Q: The target is protease synthase and sporulation negative regulatory protein PAI 1, from Bacillota.

Target sequence: MNIDVLPIGADDVKTLRDLSMRTFSETFRDEYTDEEFDTYFNTSLAEATLQAELTDSESQHFFAVVDGQPVGFLKVNVGRAQTEQELPHGFEVQRIYVLADYQGLGLGKLLFEKALQLATQTDCDYVWLGVWEHNYKAQKFYAKFGFEKFGEHTFVVGDSNDTDWLLRRSVASIREELNK

Starting binder: MSEAFQEAANEYLDEFIEENKASPEEAEALRRFARMFMYMIRHSAPSQDAQDMAIFKQSLEMLLELLRQ

A model of the two together, with the target as the first chain:
Amino acid sequence: MNIDVLPIGADDVKTLRDLSMRTFSETFRDEYTDEEFDTYFNTSLAEATLQAELTDSESQHFFAVVDGQPVGFLKVNVGRAQTEQELPHGFEVQRIYVLADYQGLGLGKLLFEKALQLATQTDCDYVWLGVWEHNYKAQKFYAKFGFEKFGEHTFVVGDSNDTDWLLRRSVASIREELNK
Amino acid sequence: MSEAFQEAANEYLDEFIEENKASPEEAEALRRFARMFMYMIRHSAPSQDAQDMAIFKQSLEMLLELLRQ
């Protein structure tokens, strides 16, 4: 079984879109209707939207590839590409997704370790990410990597609100760990 | 996503529901979609609020049209 982490380029937009729709469907099955998914896939995940993301010099994108098949992806951001500006010198890990059939192979860990390695090659001071307050599995995963909560962001839609925890780890500590 | 974006999007959603005379079922679907949109924008959308607002408005129009077919 050959596992690779490969950069995603502008020619990969259709592959990235397909993978994004599949991972979104797996993540939210039974929560939304076909109409709601179709609307999201044809607006927020439109090829033009993803193409704009792939051409942003402050973002980097990678596939996890198993035996030649892209089965997961990673998106990281710096500067103005970051989804929140709480850490202007931050290195954001925005997306890590792996198809359900390929979970349990350590691919999420592999992608996250790639992100940490990339961060040590920058002038950023912290790696950070947002995680939903009730995503306990992801919270445990990030805690094992030495990430700690430093903030929250609550957003409101109608009568509903959702809170993300903001987690970070210093790039200096990552460098020290990698240089052992 | 900025607090200003959230406030503007919620205001637009309420006006959109009222102006289109959405049924209770239609209004519920639009609010659920808006919740999904806001949740997902942090993980997939560009960081430009103006582009995100345009996509949001287009999405509400498309969803309502699909619900009424």

A: Every structure and binding outcome here is predicted, not measured.

Q: Would R32I+S47L, in the binder's second and third helices, help or hurt the predicted interaction?

A: The starting binder, our reference, has no reliable pose, so neither old residue has known partners. The pair hurts. The variant cannot be placed either, which leaves the drop unexplained.

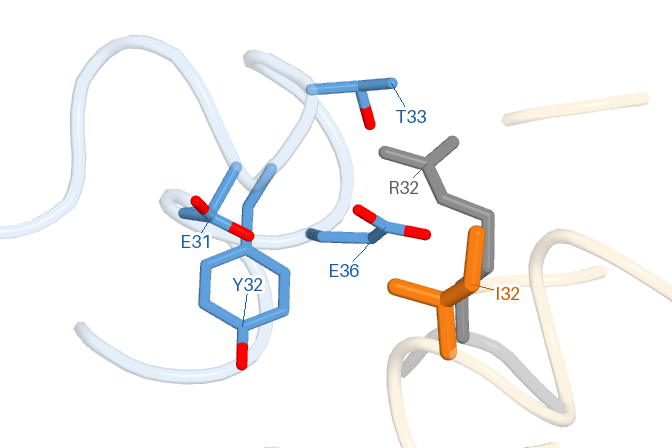
R32I near target Glu31, Tyr32 and Glu36, with the old side chain gray, the new one orange and target residues blue. Dashes in these pictures mark polar contacts in a single prediction; the description keeps to bonds found in a majority of the models.

Q: Is M1L+Q58M, at the binder's first residue and in its third helix, expected to hold on as well as the reference?

A: Yes, about as well. Its placement is still uncertain, and the changes are not kept.

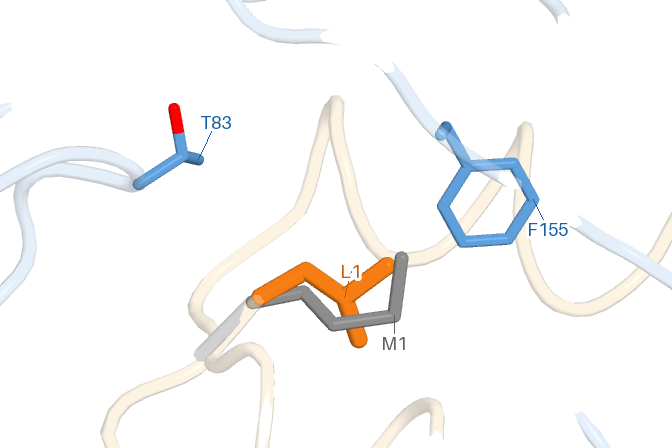
M1L with target Thr83 and Phe155.

Q: Say whether L13E+A29R, in the first and second helices, hurts or helps predicted binding.

A: It hurts. Two nonpolar side chains become charged, which might disturb the binder's fold, but there is no trustworthy interface to inspect.

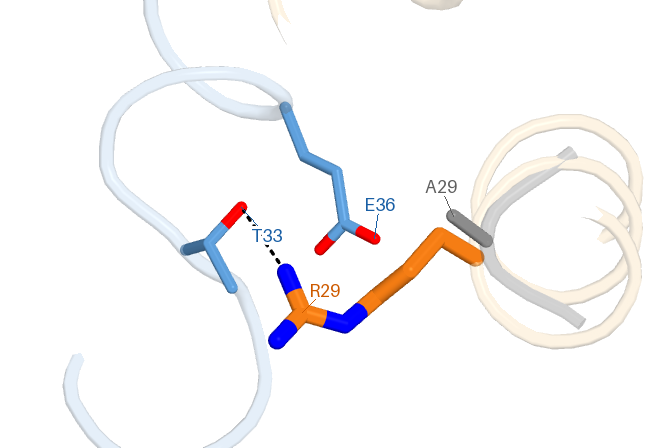
A29R beside target Thr33 and Glu36.

Q: Would N10Q, in the first helix, help or hurt the modelled interaction?

A: Neither, really. The longer amide leaves the pose unresolved, and the reference stays.

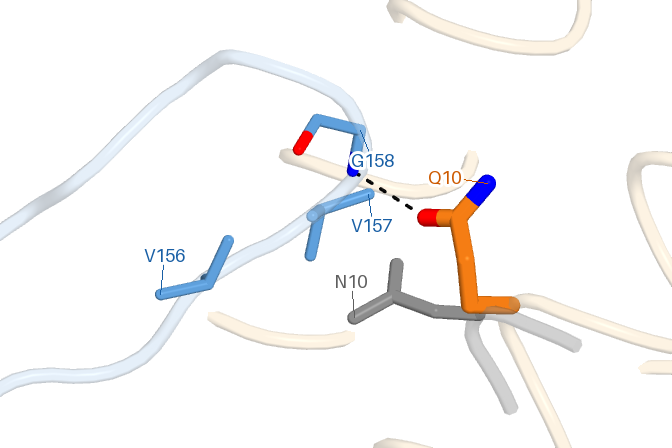
N10Q near target Val156, Val157 and Gly158.

Q: Does M62Q+L66S, which makes two third-helix positions polar, hold on as well in the prediction?

A: Yes, roughly as well. With neither binder reliably placed, that says little about these positions.

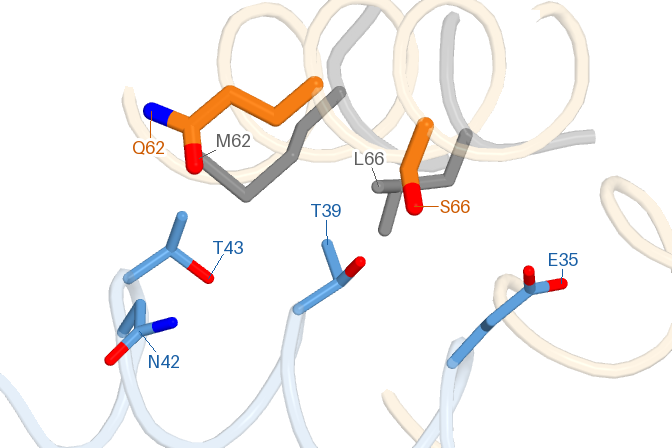
M62Q+L66S with target Glu35, Thr39, Asn42 and Thr43.

Q: Say whether Q6A, in the first helix, hurts or helps computed binding.

A: Neither. Trimming the side chain to a methyl group brings no clear pose, and Gln6 stays.

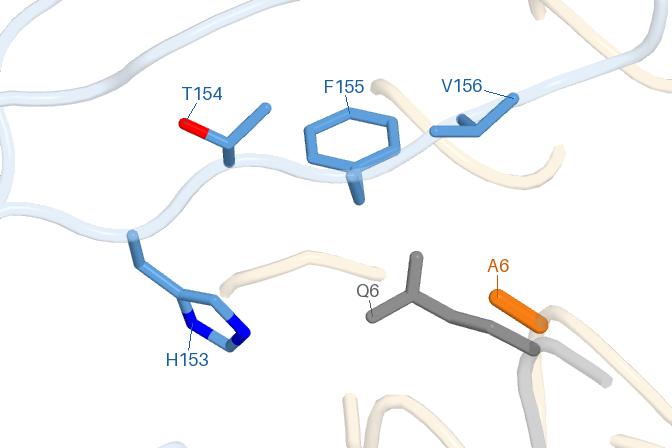
Q6A beside target His153 through Val156.

Q: Would A29L+F33L, both in the second helix, help or hurt?

A: The pair is predicted to hurt. There are no dependable contacts to explain it, and neither change can be blamed alone.

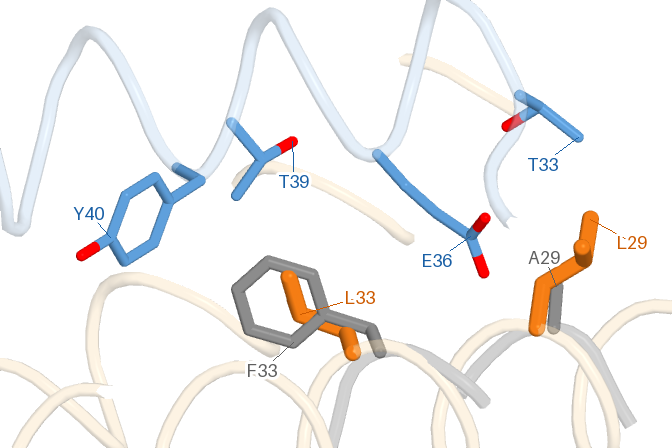
A29L+F33L with target Glu36, Thr39 and Tyr40.

Q: F37Q replaces a second-helix aromatic ring with no assigned partner. Is this variant expected to hold on as well?

A: Yes, and even better. The binder now has a definite pose, with its Gln37 hydrogen bonding to target Ser44. An amide can pair with a hydroxyl as phenylalanine cannot, which may help locate the helix. This becomes the reference.

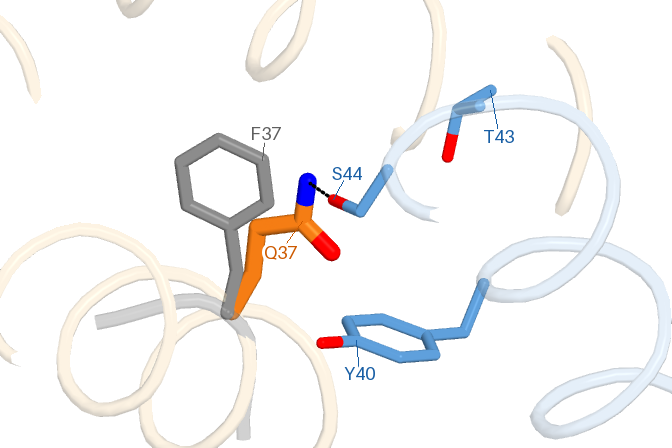
F37Q with target Tyr40, Thr43 and Ser44.

Q: Binder Ile41, in the second helix, and binder Ser44, in the following loop, make no consistent target contact. Say whether I41D+S44R hurts or helps.

A: It helps predicted binding greatly. Asp41 hydrogen bonds to target Tyr40 and Ser44, and Arg44 to that serine's backbone. Binder Gln37, Tyr39 and His43 also come to rest against target Tyr40, Asp162 and Gln94, respectively. The polar links probably seat the whole segment, though the credit cannot be divided. Both changes join F37Q in the reference.

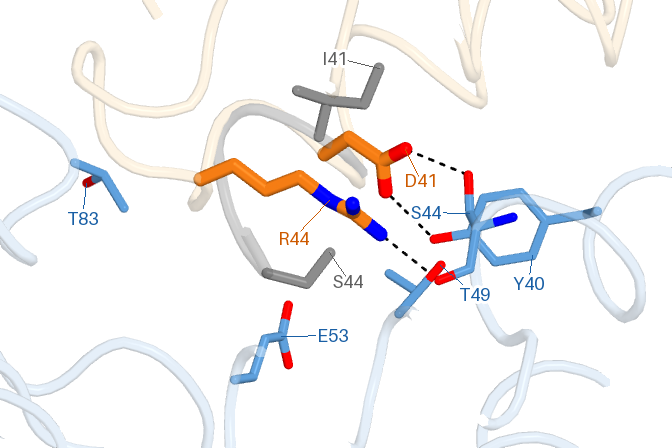
I41D+S44R, with the old binder laid onto the new pose, near target Tyr40, Ser44 and Glu53.

Q: Binder Met40, in the second helix, nestles against target Phe24, Phe28 and Tyr40. Would M40G help or hurt the predicted interaction?

A: Hurt. Glycine only grazes Phe24, and the binder shifts. Its Asp41 loses its hydrogen bonds, and its Tyr39 loses one to target Asp164. Methionine likely fills this aromatic patch, while glycine leaves a gap and may loosen the helix.

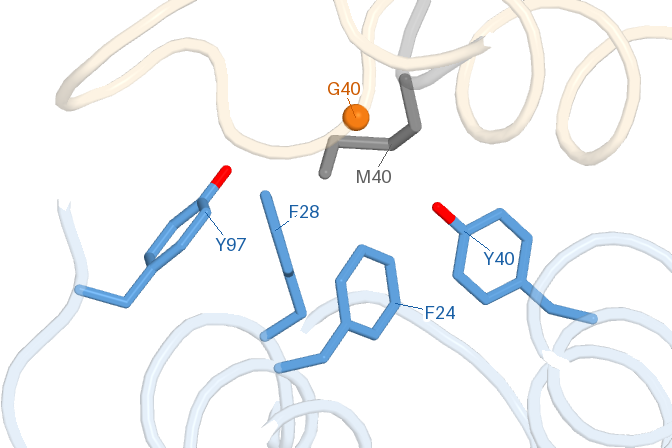
M40G with target Phe24, Phe28, Tyr40 and Tyr97.

Q: Binder Asp41 bonds to target Tyr40 and Ser44. Does D41T hold on as well in the model?

A: No, it holds on less well. Thr41 finds no lasting partner, and the bonds from binder Tyr39 to target Asp164 and binder Arg44 to target Ser44 disappear. Threonine's hydroxyl apparently cannot bridge the two partners as a carboxylate does.

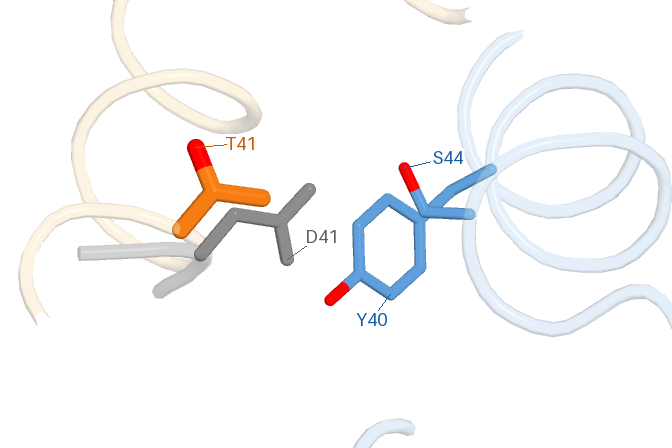
D41T beside target Tyr40 and Ser44.

Q: In this reference, binder Ala29 just brushes target Glu36, while Phe33 lies against target Glu36, Thr39 and Tyr40. Say whether A29L+F33S hurts or helps.

A: It hurts predicted binding badly. Both new residues hardly reach Glu36. Binder Met36 gains packing, but binder Arg32, Ser59 and Leu63 lose interactions with target Tyr32, Thr43 and Thr39, respectively. Losing the ring is a plausible cause, although Leu29 may contribute.

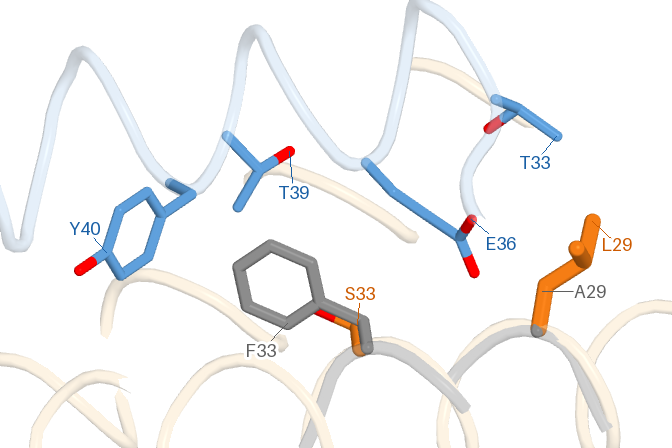
A29L+F33S near target Glu36, Thr39 and Tyr40.

Q: F33E+D41Y replaces that same ring and the aspartate bridging target Tyr40 and Ser44. Would it help or hurt the computed interaction?

A: Hurt. Glu33 still lies against target Glu36 and Thr39 and bonds to the Tyr40 backbone, while Tyr41 bonds only to target Ser44. Binder Arg32 and Met36 gain contact with Glu36, but binder Arg35, Tyr39 and Arg44 lose polar links. Either the acid near Glu36 or the bulk at position 41 could be responsible.

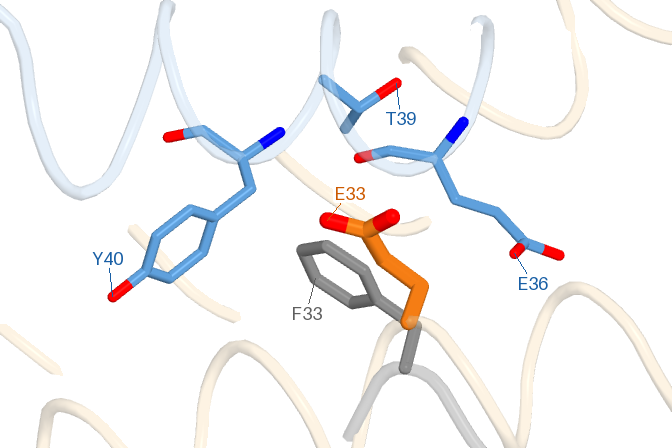
F33E with target Glu36, Thr39 and Tyr40.

Q: D41N turns the bridging aspartate into a neutral amide. Is it predicted to hold on as well?

A: No, less well. Asn41 keeps the bond to target Ser44 but not to Tyr40. Binder Asn10 loses its bond to target Val156, and binder Arg35 leaves target Ser160 and Asp162. Every replacement for Asp41 so far loses the Tyr40 bond, suggesting that the carboxylate matters beyond its size.

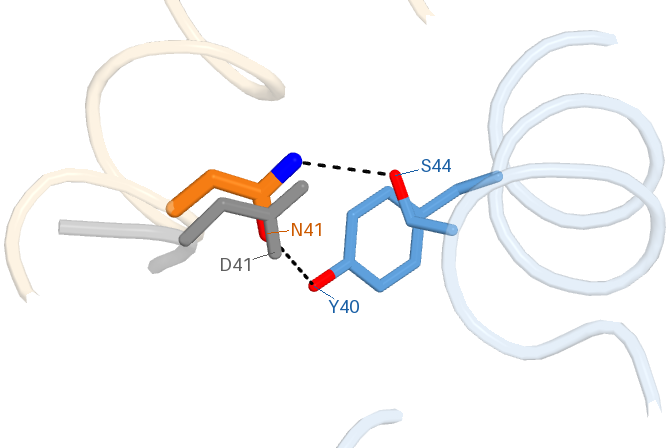
D41N with target Tyr40 and Ser44.

Q: His43, in the binder's loop, leans on target Thr83 and Gln94, and its backbone bonds to Gln94. Say whether H43E hurts or helps predicted binding.

A: It hurts. Glu43 preserves the Gln94 interactions but no longer meets Thr83. The ring may fit here better than a flexible, negatively charged side chain.

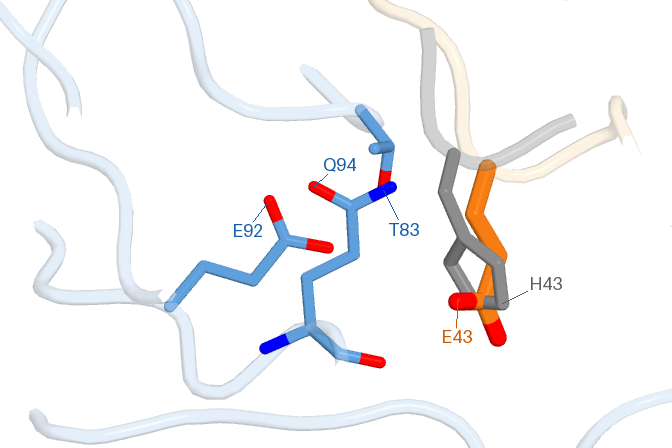
H43E near target Thr83, Glu92 and Gln94.

Q: Binder Ser59, in the third helix, sits against target Thr43 and hydrogen bonds to it. Would S59M help or hurt?

A: It is predicted to hurt severely, and the binder can no longer be placed reliably. Methionine lacks the hydroxyl and is probably too large for so close an approach.

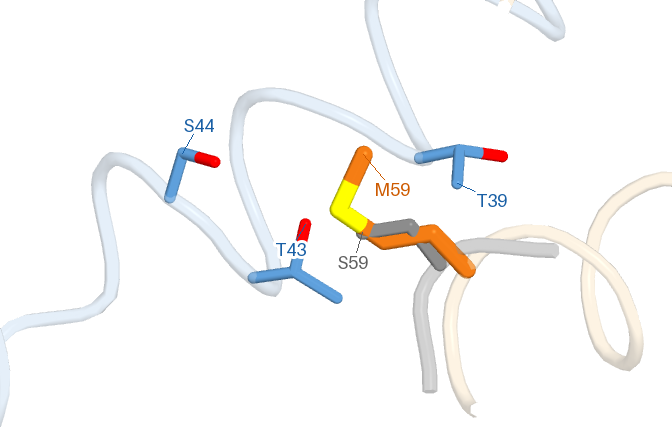
S59M with target Thr39, Thr43 and Ser44.

Q: Binder Arg35, in the second helix, lies along target Val157 and Ser160 and forms a salt bridge with Asp162. Is R35N expected to hold on as well?

A: Yes, and far better. Asn35 only skims target Val157 and Gly158. Binder Tyr39 gains a hydrogen bond to Asp162, while binder Asp41 and His43 settle against target Tyr40 and Phe155. Binder Gln6 loses its packing with Phe155, and Asn10 its bonds to the target backbone at Val156 and Gly158. The shorter side chain may free Asp162 for Tyr39, though this exchange does not clearly explain so large a gain. The change is kept.

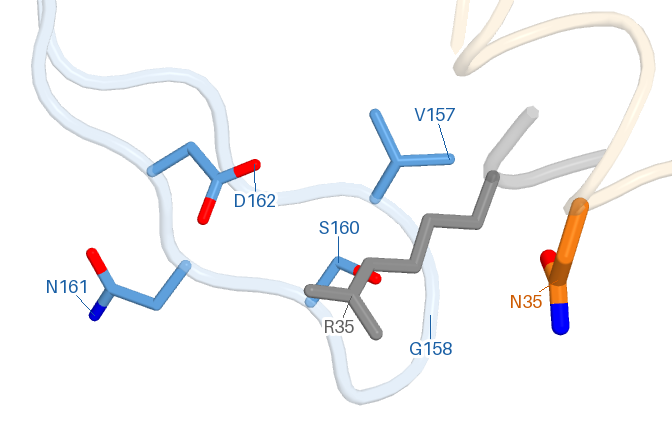
R35N near target Val157, Gly158, Ser160 and Asp162.

Q: Which design comes out best overall?

A: The one carrying R35N+F37Q+I41D+S44R. It has a confidently modelled interface and is predicted to bind far better than the start.

Final binder: MSEAFQEAANEYLDEFIEENKASPEEAEALRRFANMQMYMDRHRAPSQDAQDMAIFKQSLEMLLELLRQ

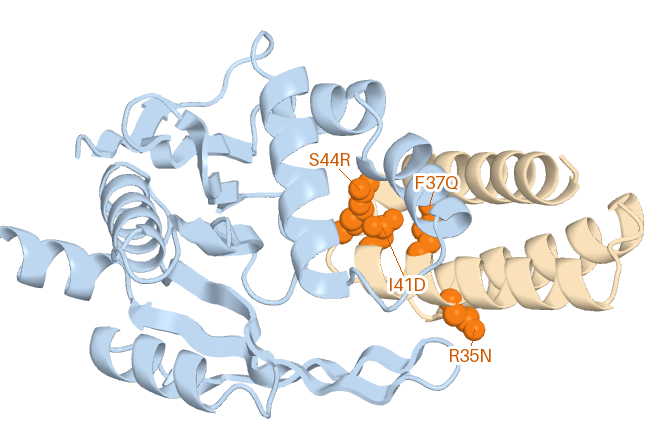
The final complex, with the target pale blue, the binder pale orange and side chains that differ from the start as orange spheres.

Q: What does this target want from a binder?

A: The predictions favor a second helix that surrounds target Tyr40 with both nonpolar and polar groups. Binder Phe33 and Met36 supply large hydrophobic side chains, as does Met40, which also reaches target Phe24 and Phe28. Beside them, an amide at 37 bonds to target Thr43 and Ser44, and a short carboxylate at 41 bridges target Tyr40 and Ser44. A modest asparagine is preferred to arginine at 35, with binder Tyr39 engaging target Asp162.

In the loop, they favor histidine over glutamate at 43, where it meets target Gln94, Phe155 and Asp164. Binder Arg44 forms a salt bridge with target Glu53 despite the target's nearby Arg95, although its benefit is never isolated. The third helix seems to need a small side chain such as serine at 59, against target Thr43, while its Met62, Leu63 and Leu66 cover the stretch from target Glu35 to Thr43.

The predictions argue against stripping the side chain from 40, replacing Asp41 or crowding 59. Phe33 also looks worth keeping, though every variant that replaces it carries a second change.